The starting design is an 87-residue helical minibinder aimed at a tail assembly chaperone from an unclassified Sphingomonas, or possibly one domain of it.

Target: MSQFEFDFVERYDAELADEGREFDVYAENGSVMGKFTCALYSQENRRVKLVTERVRRKHMKDLRLKPDDNELNERIAREIFVEAVLLGWSGITSGGEEVPFSKEAALAYFSHEKGKFVFGKLLAESMDPLNFQAEDKAEVLGN

Starting binder: MTDEEVYELVEKLDKLFMETFDNIEDKEKRDKILKEMKEILDKVEEALKKDPDFKERNNELYDEFYEIKASYEKLRKIVEEMDKEEQ

Co-folded model of the target and the binder:
């Protein structure tokens, strides 16, 4: 038994981190590129742990042969993000029509050069525990 | 154990590893798959220890086996953590 009992401060809202919150992504000119719902991207997240092991196993032969291949590592990062972190989107269009969220559509979107900008933004937002606080629940739900 | 048999068992391990994720929420099925993987891992590893020339003969397959074994150990730890949270 430990001789110490420590009082720890909550670093983020666990429910919001698991169920996700919505992020608006803007281009530099202020145009809305879409709305994306993301869980907290953390190695403490069980879903992230499991998906990471599955995706890395899927690519293990290629990783052994080309461990420093940027395109391979970027693809792995996108697969983990889409499978473990990205929970939904809205406002994404093709030929003027809404594209329903699916893992396949998301992978295709983030693989385009223009979609990689959005992926980078979402990585930064979803990895920041400060975006998953109790105050963000009120903001997400209603303003 | 022949080299072809090792190859077939390593392929089966990879399929079982992926199947574990497909059944991660079904504790009974998941644990059965992990048990089968453990049995195959032990059987193959014993055979490789008795065959000192296997690695030179089959370098890629040897490396793949030990990579799958390492992956299994990581997955087992995650599943053990899941089981502790249910208690």
């Amino acid at each position: 038994m430990s001789q110490f009992e420590f009082d720890f401060v909550e670093r983020y809202d666990a429910e919001l981190a698991d169920e996700g919150r919505e992020f608006d992504v803007y281009a530099e000119n202020g145009s809305v590129m879409g709305k994306f719902t993301c869980a907290l991207y953390s190695q403490e997240n069980r879903r992230v742990k499991l998906v990471t092991e599955r995706v890395r196993r899927k690519h293990m032969k290629d990783l052994r042969l080309k461990p420093d291949d940027n395109e391979l590592n970027e693809r792995i990062a996108r697969e983990i993000f889409v499978e473990a972190v990205l929970l939904g989107w809205s406002g994404i269009t093709s030929g003027g029509e809404e594209v329903p969220f699916s893992k396949e559509a998301a992978l295709a979107y983030f693989s385009h050069e223009k979609g990689k900008f959005v992926f980078g933004k979402l990585l930064a937002e979803s990895m920041d525990p400060l975006n998953f606080q109790a105050e963000d629940k009120a903001e997400v739900l209603g303003n | 154990m022949t080299d072809e048999e090792v190859y077939e068992l390593v392929e089966k391990l990879d399929k079982l590893f992926m199947e574990t994720f497909d059944n991660i929420e079904d504790k009974e099925k998941r644990d059965k798959i992990l048990k089968e993987m453990k049995e195959i891992l032990d059987k193959v590893e014993e055979a490789l220890k008795k065959d000192p020339d296997f690695k030179e003969r089959n370098n890629e397959l040897y490396d793949e086996f030990y990579e799958i074994k390492a992956s299994y150990e990581k997955l087992r730890k995650i599943v053990e953590e899941m089981d502790k949270e249910e208690q």

The binder lays helices 1 and 3 against a helical, positively charged stretch of the target, from R46 to R64. Its hydrophobic side chains gather around target L50, R54 and R57, while its acids pair with target R46, K49, R57 and R64. All structures and binding effects here are computed, judged from how a structure prediction model rates the interface, and none is measured. Each trial makes one or more swaps in the parent, the best design so far.

## Trial 1: I24T + E64W

Binder I24, in a loop, rests on target L50, and E64 in helix 3 forms a salt bridge with target R57. Swapping both is predicted to impair binding severely. The complex can no longer be modelled with confidence, so the new contacts are unknown. Either the lost hydrophobic contact or the lost charge could be responsible.

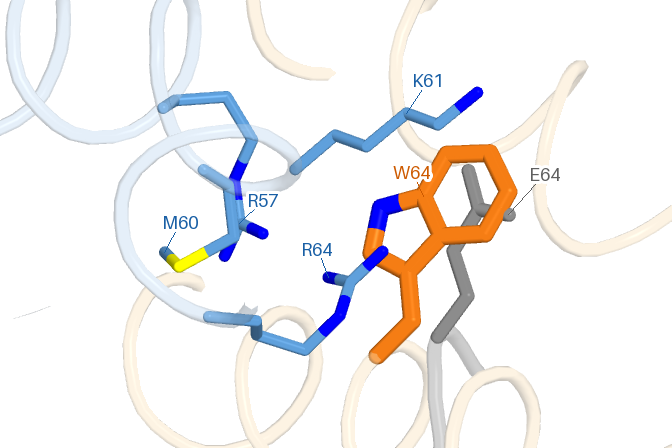
E64W near target R57, M60, K61 and R64, with the old side chain gray, the new one orange and the target's residues blue. Here and below, any dashes link polar atoms that lie close in one sampled model; a bond that most other predictions lack is treated as absent in the text.

## Trial 2: I24W + I78E

Binder I24 touches target L50, and I78 in helix 3 lies against target K49 and L50. The variant underperforms in silico. W24 still meets the leucine and E78 bridges to target R46 and K49, but binder E60 loses its bridge to target R64. New charge pairs may not make up for less hydrophobic cover beside the leucine, though the bulky tryptophan could also be at fault.

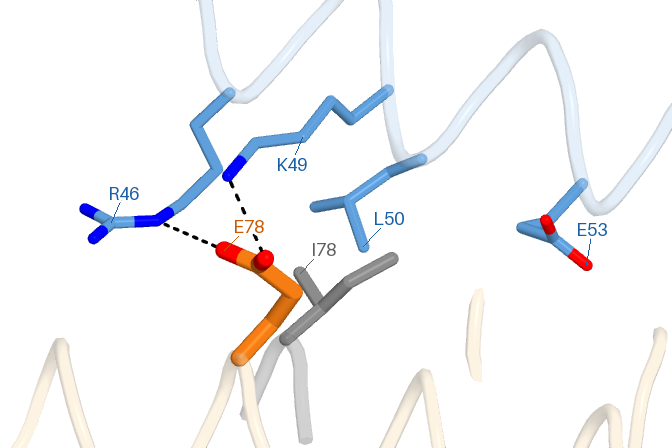
I78E beside target R46, K49, L50 and E53.

## Trial 3: S71H

Binder S71, midway along helix 3, only grazes target R57 and M60. With histidine here, the design is expected to be a much weaker binder. H71 leans on target R57, while binder M18 loses contact with target R54. The ring may crowd this parent's interface and disturb helix 1.

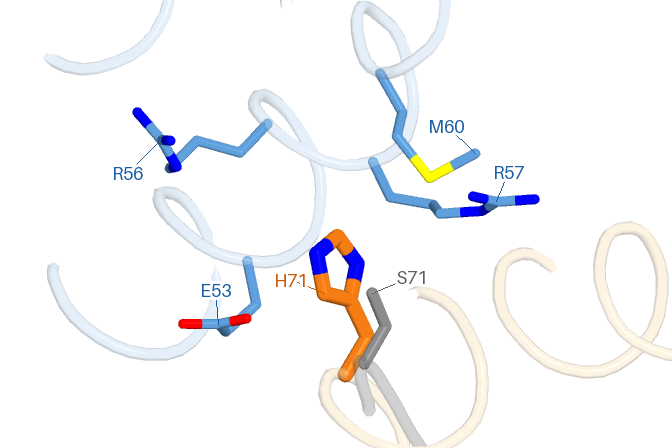
S71H among target E53, R56, R57 and M60.

## Trial 4: M18E + F21H

In helix 1, M18 lies against target R54 and R57, and F21 against target L50, E53 and R54. The pair of swaps is predicted to improve binding, and this design becomes the parent.

E18 forms a salt bridge with target R54, while H21 keeps contact with target L50 and R54 but leaves E53. An acid and a smaller, polar ring plausibly suit this charged surface better than two greasy side chains, though their contributions can't be separated.

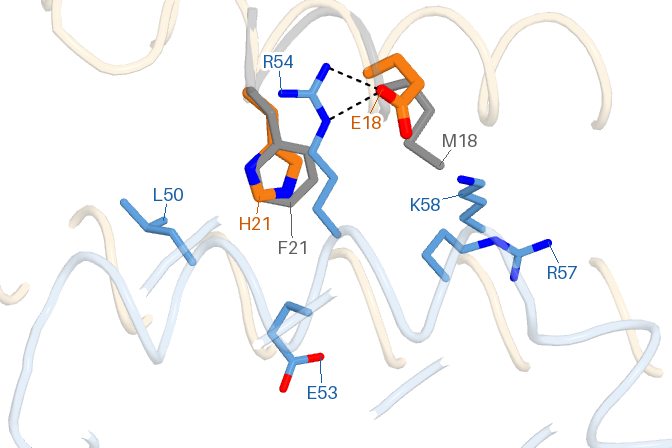
M18E and F21H facing target L50, E53, R54, R57 and K58.

## Trial 5: I68A + L75F

Both sit in helix 3, where I68 rests against target R57 and L75 just brushes target L50. The variant underperforms the parent in silico. A68 hardly reaches the arginine, while F75 makes fuller contact with the leucine. Trimming one side chain may leave a gap, or enlarging the other may strain the fit.

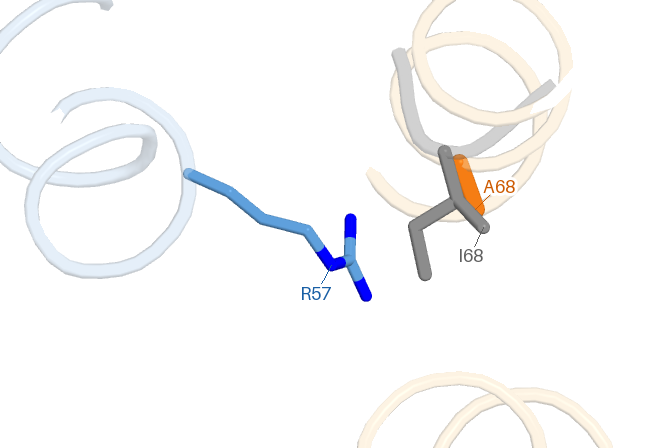
I68A next to target R57.

## Trial 6: D14K

Binder D14, in helix 1, forms a salt bridge with target R57. Reversing its charge leaves predicted binding about the same, and the parent stays. K14 makes no lasting contact with the target, but binder H21 and S71 now hydrogen-bond to the arginine, which may compensate.

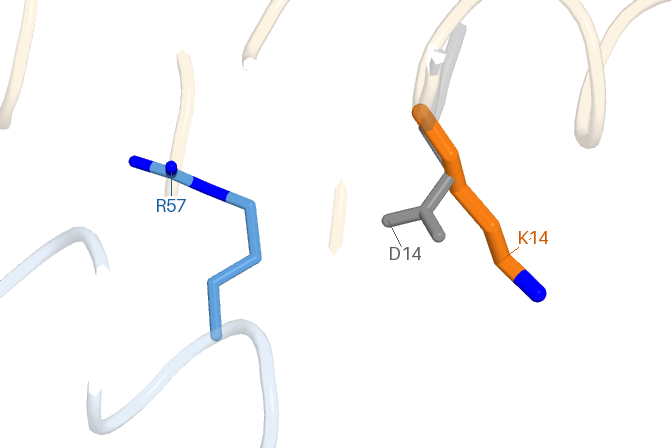
D14K near target R57.

## Trial 7: F17E + D63Q

F17 in helix 1 lies against target R57, while D63 in helix 3 has no consistent target partner. The variant performs much like the parent in silico and is not kept. E17 keeps the arginine contact and adds a salt bridge, Q63 reaches target R64, and binder H21 slips off target L50. Gains and losses may roughly cancel.

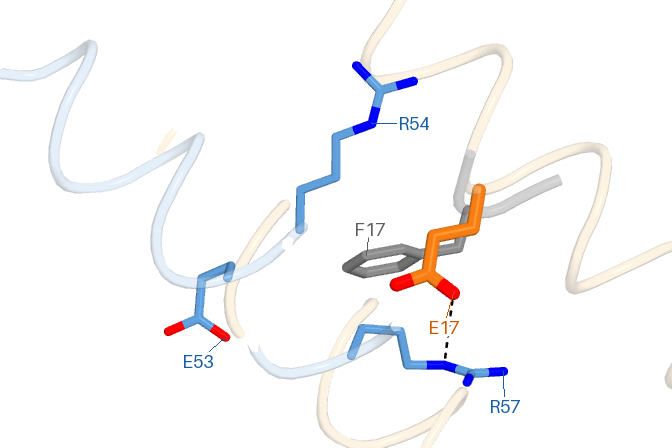
F17E near target E53, R54 and R57.

## Trial 8: E18Q + E67A

Binder E18 bridges to target R54, and E67 in helix 3 lies along target M60 and R64, pairing with the arginine. Removing both charges is predicted to impair binding sharply. Q18 only skims target R54 and R57, A67 keeps just the methionine contact, and the parent's bridge from D22 to target R54 also disappears. Losing charge pairs on both helices is the likely cost.

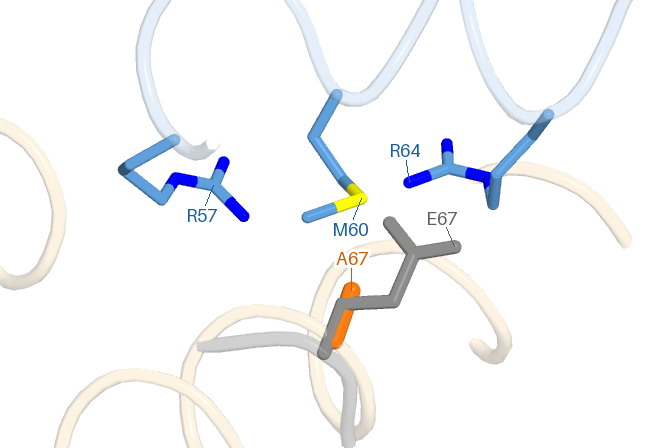
E67A facing target R57, M60 and R64.

## Trial 9: F17D + L75I

Binder F17 rests on target R57, and L75 lightly touches target L50. A weaker binder is expected from these swaps. D17 scarcely reaches the arginine, I75 grazes target L50 and E53, and binder H21 loses the leucine. Aspartate may be too short to do what glutamate did at 17, although the isoleucine could share the blame.

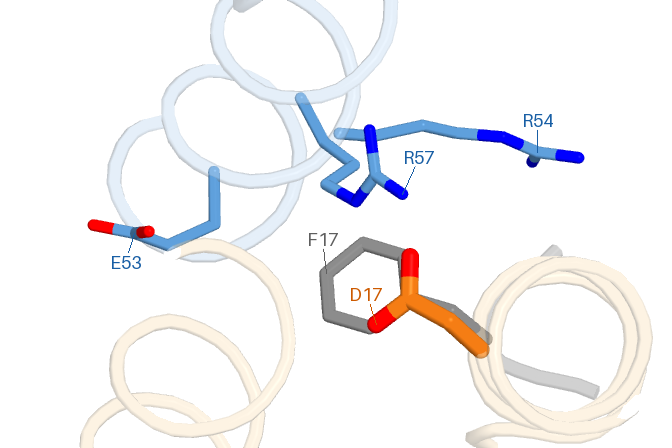
F17D near target E53, R54 and R57.

## Trial 10: E18Y + H21D

Binder E18 pairs with target R54, while H21 touches target L50 and R54. This design underperforms badly in silico. Y18 finds no stable partner, and D21 bridges to target R57 but gives up the leucine. Binder D14 and D22 lose their bridges as well, suggesting that an acid at 21 cannot sustain the network around helix 1.

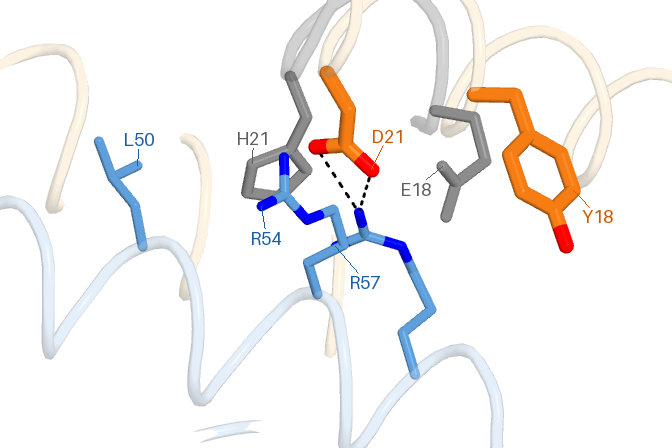
E18Y and H21D opposite target L50, R54 and R57.

## Trial 11: S71N + E85L

Binder S71 is at the edge of contact with target R57, and E85, near the end of helix 3, bridges to target R46. The swaps are predicted to impair binding greatly. N71 gains a hydrogen bond to target R57, but L85 hardly meets target R46. The missing salt bridge is a plausible cause, though asparagine may also fit poorly.

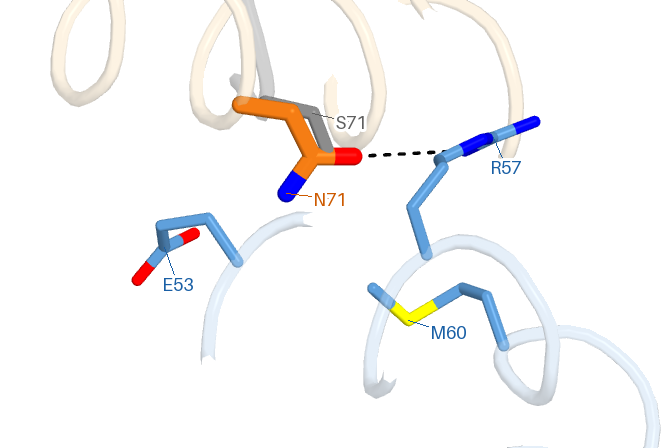
S71N among target E53, R57 and M60.

## Trial 12: D14E + E67A

Binder D14 pairs with target R57, and E67 contacts target M60 and bridges to R64. The result is expected to be a weaker binder. E14 only brushes its arginine, and A67 touches both of its old neighbours without the charge pair. Since D14K was tolerated, the loss of E67 is the likelier explanation.

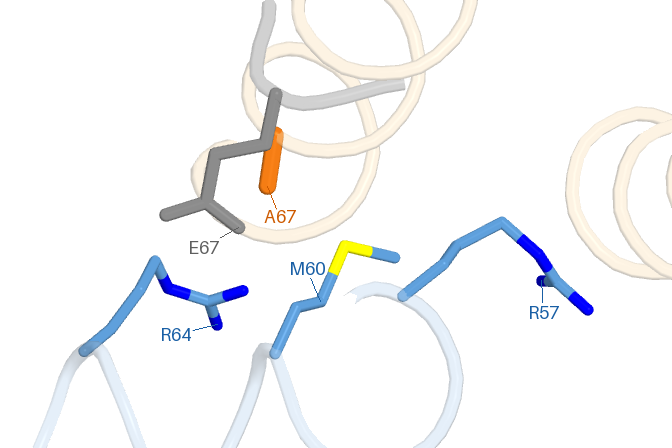
E67A beside target R57, M60 and R64.

## Trial 13: E28K

Binder E28 sits in helix 2, away from the interface. Lysine here makes little difference to predicted binding, and the parent is unchanged. K28 doesn't engage the target either, so this charge is probably too remote to matter.

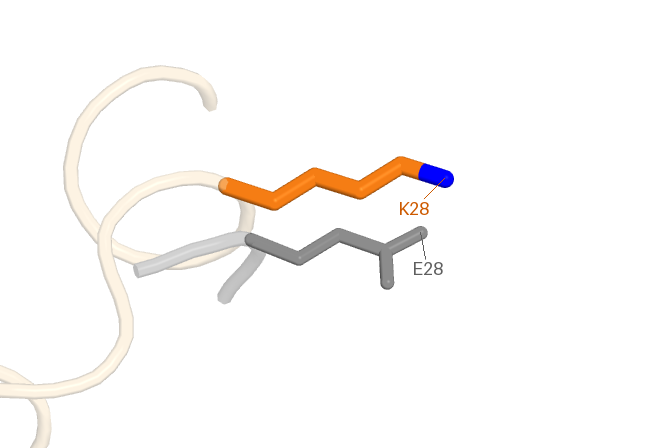
E28K, with no target residue close enough to be drawn.

## Trial 14: F17N + E18Y

Binder F17 lies against target R57, and its neighbour E18 bridges to target R54. In silico, the variant underperforms by a wide margin. N17 just grazes target R57, Y18 skims target R57 and K58, and binder D22 again loses its bridge to target R54. Every replacement of E18 has come with that loss, which points to the glutamate, though it was never swapped alone.

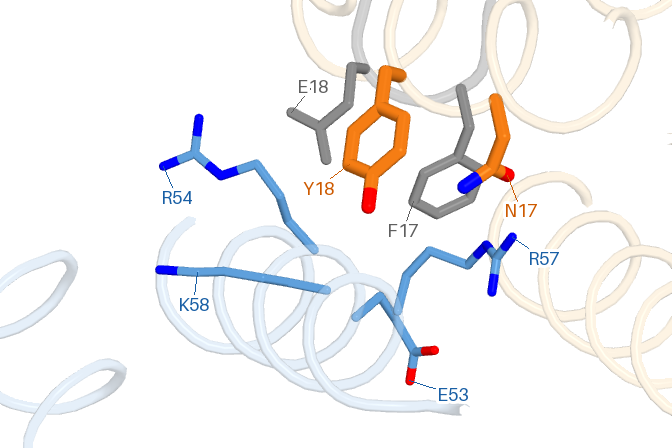
F17N and E18Y near target E53, R54, R57 and K58.

## Trial 15: I78Y + M82E

Late in helix 3, I78 covers target K49 and L50, and M82 rests on target R46. These swaps are predicted to impair binding heavily. Y78 contacts target R46 and L50, and E82 bridges to that arginine, but binder E81 loses its bridge to target K49. As with I78E, a compact hydrophobic side chain at 78 may be hard to replace, though neither swap was tried alone.

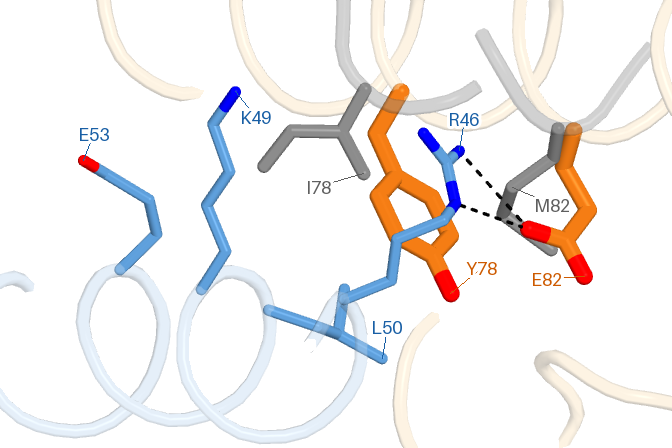
I78Y and M82E against target R46, K49, L50 and E53.

## Trial 16: D63H + E67I

Binder D63 has no regular target contact, while E67 touches target M60 and pairs with R64. The design is expected to be a weaker binder. H63 reaches the arginine, but I67 holds only the methionine. Simple contact with target R64 seems a poor substitute for a salt bridge.

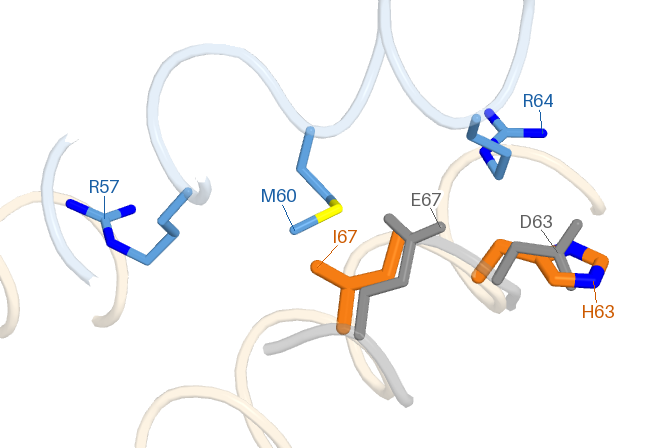
D63H and E67I near target R57, M60 and R64.

## Trial 17: E64R

Binder E64 forms a salt bridge with target R57. Arginine in its place underperforms in silico. The new side chain makes no sustained contact with the target, probably because it is repelled by the positive surface that the glutamate complemented.

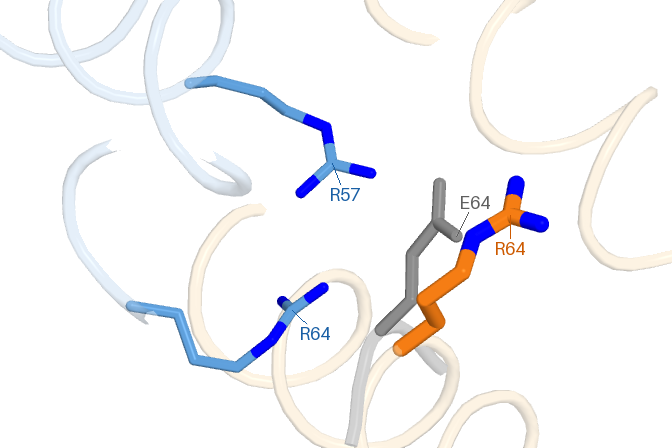
E64R opposite target R57 and R64.

## Trial 18: S71H

Binder S71 lightly touches target R57, now in a parent carrying M18E + F21H. This time histidine is predicted to improve binding, and the design becomes the parent.

H71 hydrogen-bonds to target E53 and nestles against target E53, R57 and M60. Binder E18 adds a bridge to target R57, and I68 shifts to target M60. The same swap fared far worse in trial 3, so the helix 1 swaps decide its effect. Perhaps replacing F21, which touched target E53, freed that glutamate for the histidine.

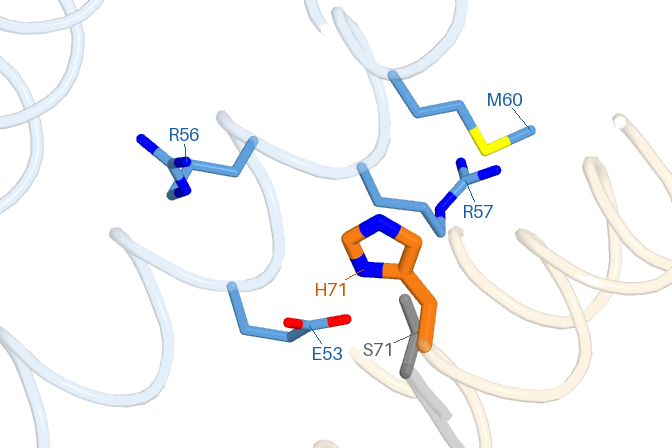
S71H surrounded by target E53, R56, R57 and M60.

## Trial 19: L75F

Binder L75 makes glancing contact with target L50 and E53. Phenylalanine is predicted to impair binding, so the parent stands. F75 presses more fully against both, so the contacts alone don't explain the loss. Since L75I also appeared in a design that underperformed, leucine's shape may simply fit best.

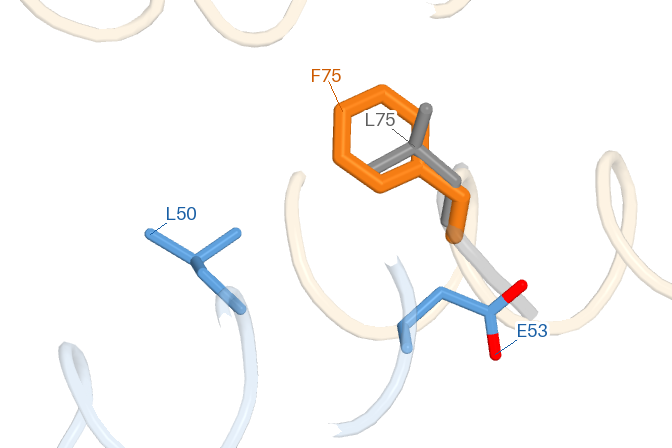
L75F beside target L50 and E53.

## What this target wants

The best design carries M18E + F21H + S71H. It outperforms the start in silico and has a confidently modelled interface.

Final binder: MTDEEVYELVEKLDKLFEETHDNIEDKEKRDKILKEMKEILDKVEEALKKDPDFKERNNELYDEFYEIKAHYEKLRKIVEEMDKEEQ

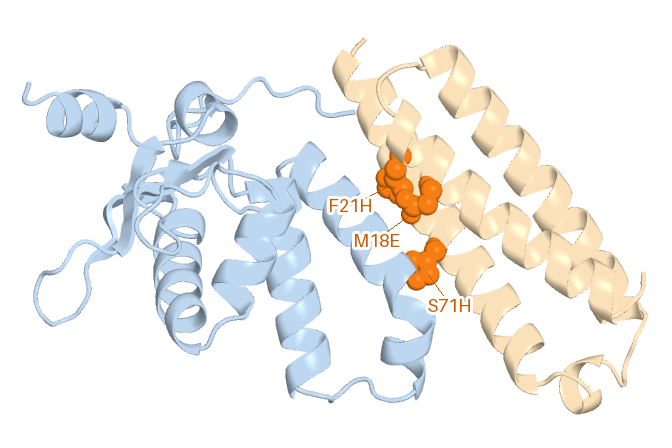
The final complex, with the target pale blue, the binder pale orange and the side chains that differ from the start as orange spheres.

The predictions favor acids spread along the target's basic face. Binder E18 pairs with target R54, R57 and K58, supported by D22, while E67 pairs with target R64. Farther along, binder E81 meets target K49, and E85 and E86 meet target R46. Designs that replace E18, E67 or E85 all fare worse, though always alongside another swap. Binder position 64 prefers glutamate to arginine, whereas 14 and 28 tolerate lysine.

Around target L50, the predictions favor keeping the binder's hydrophobic I24, L75, I78 and M82. Binder position 17 appears to need enough length to reach target R57, as phenylalanine or glutamate does. Histidine at binder position 71 is favored for its hydrogen bond to target E53, but only with E18 and H21 in place.

The predictions argue against stripping out the main acids, putting large aromatics at binder positions 18, 24, 75 or 78, and trading hydrophobic contacts near target L50 for extra salt bridges.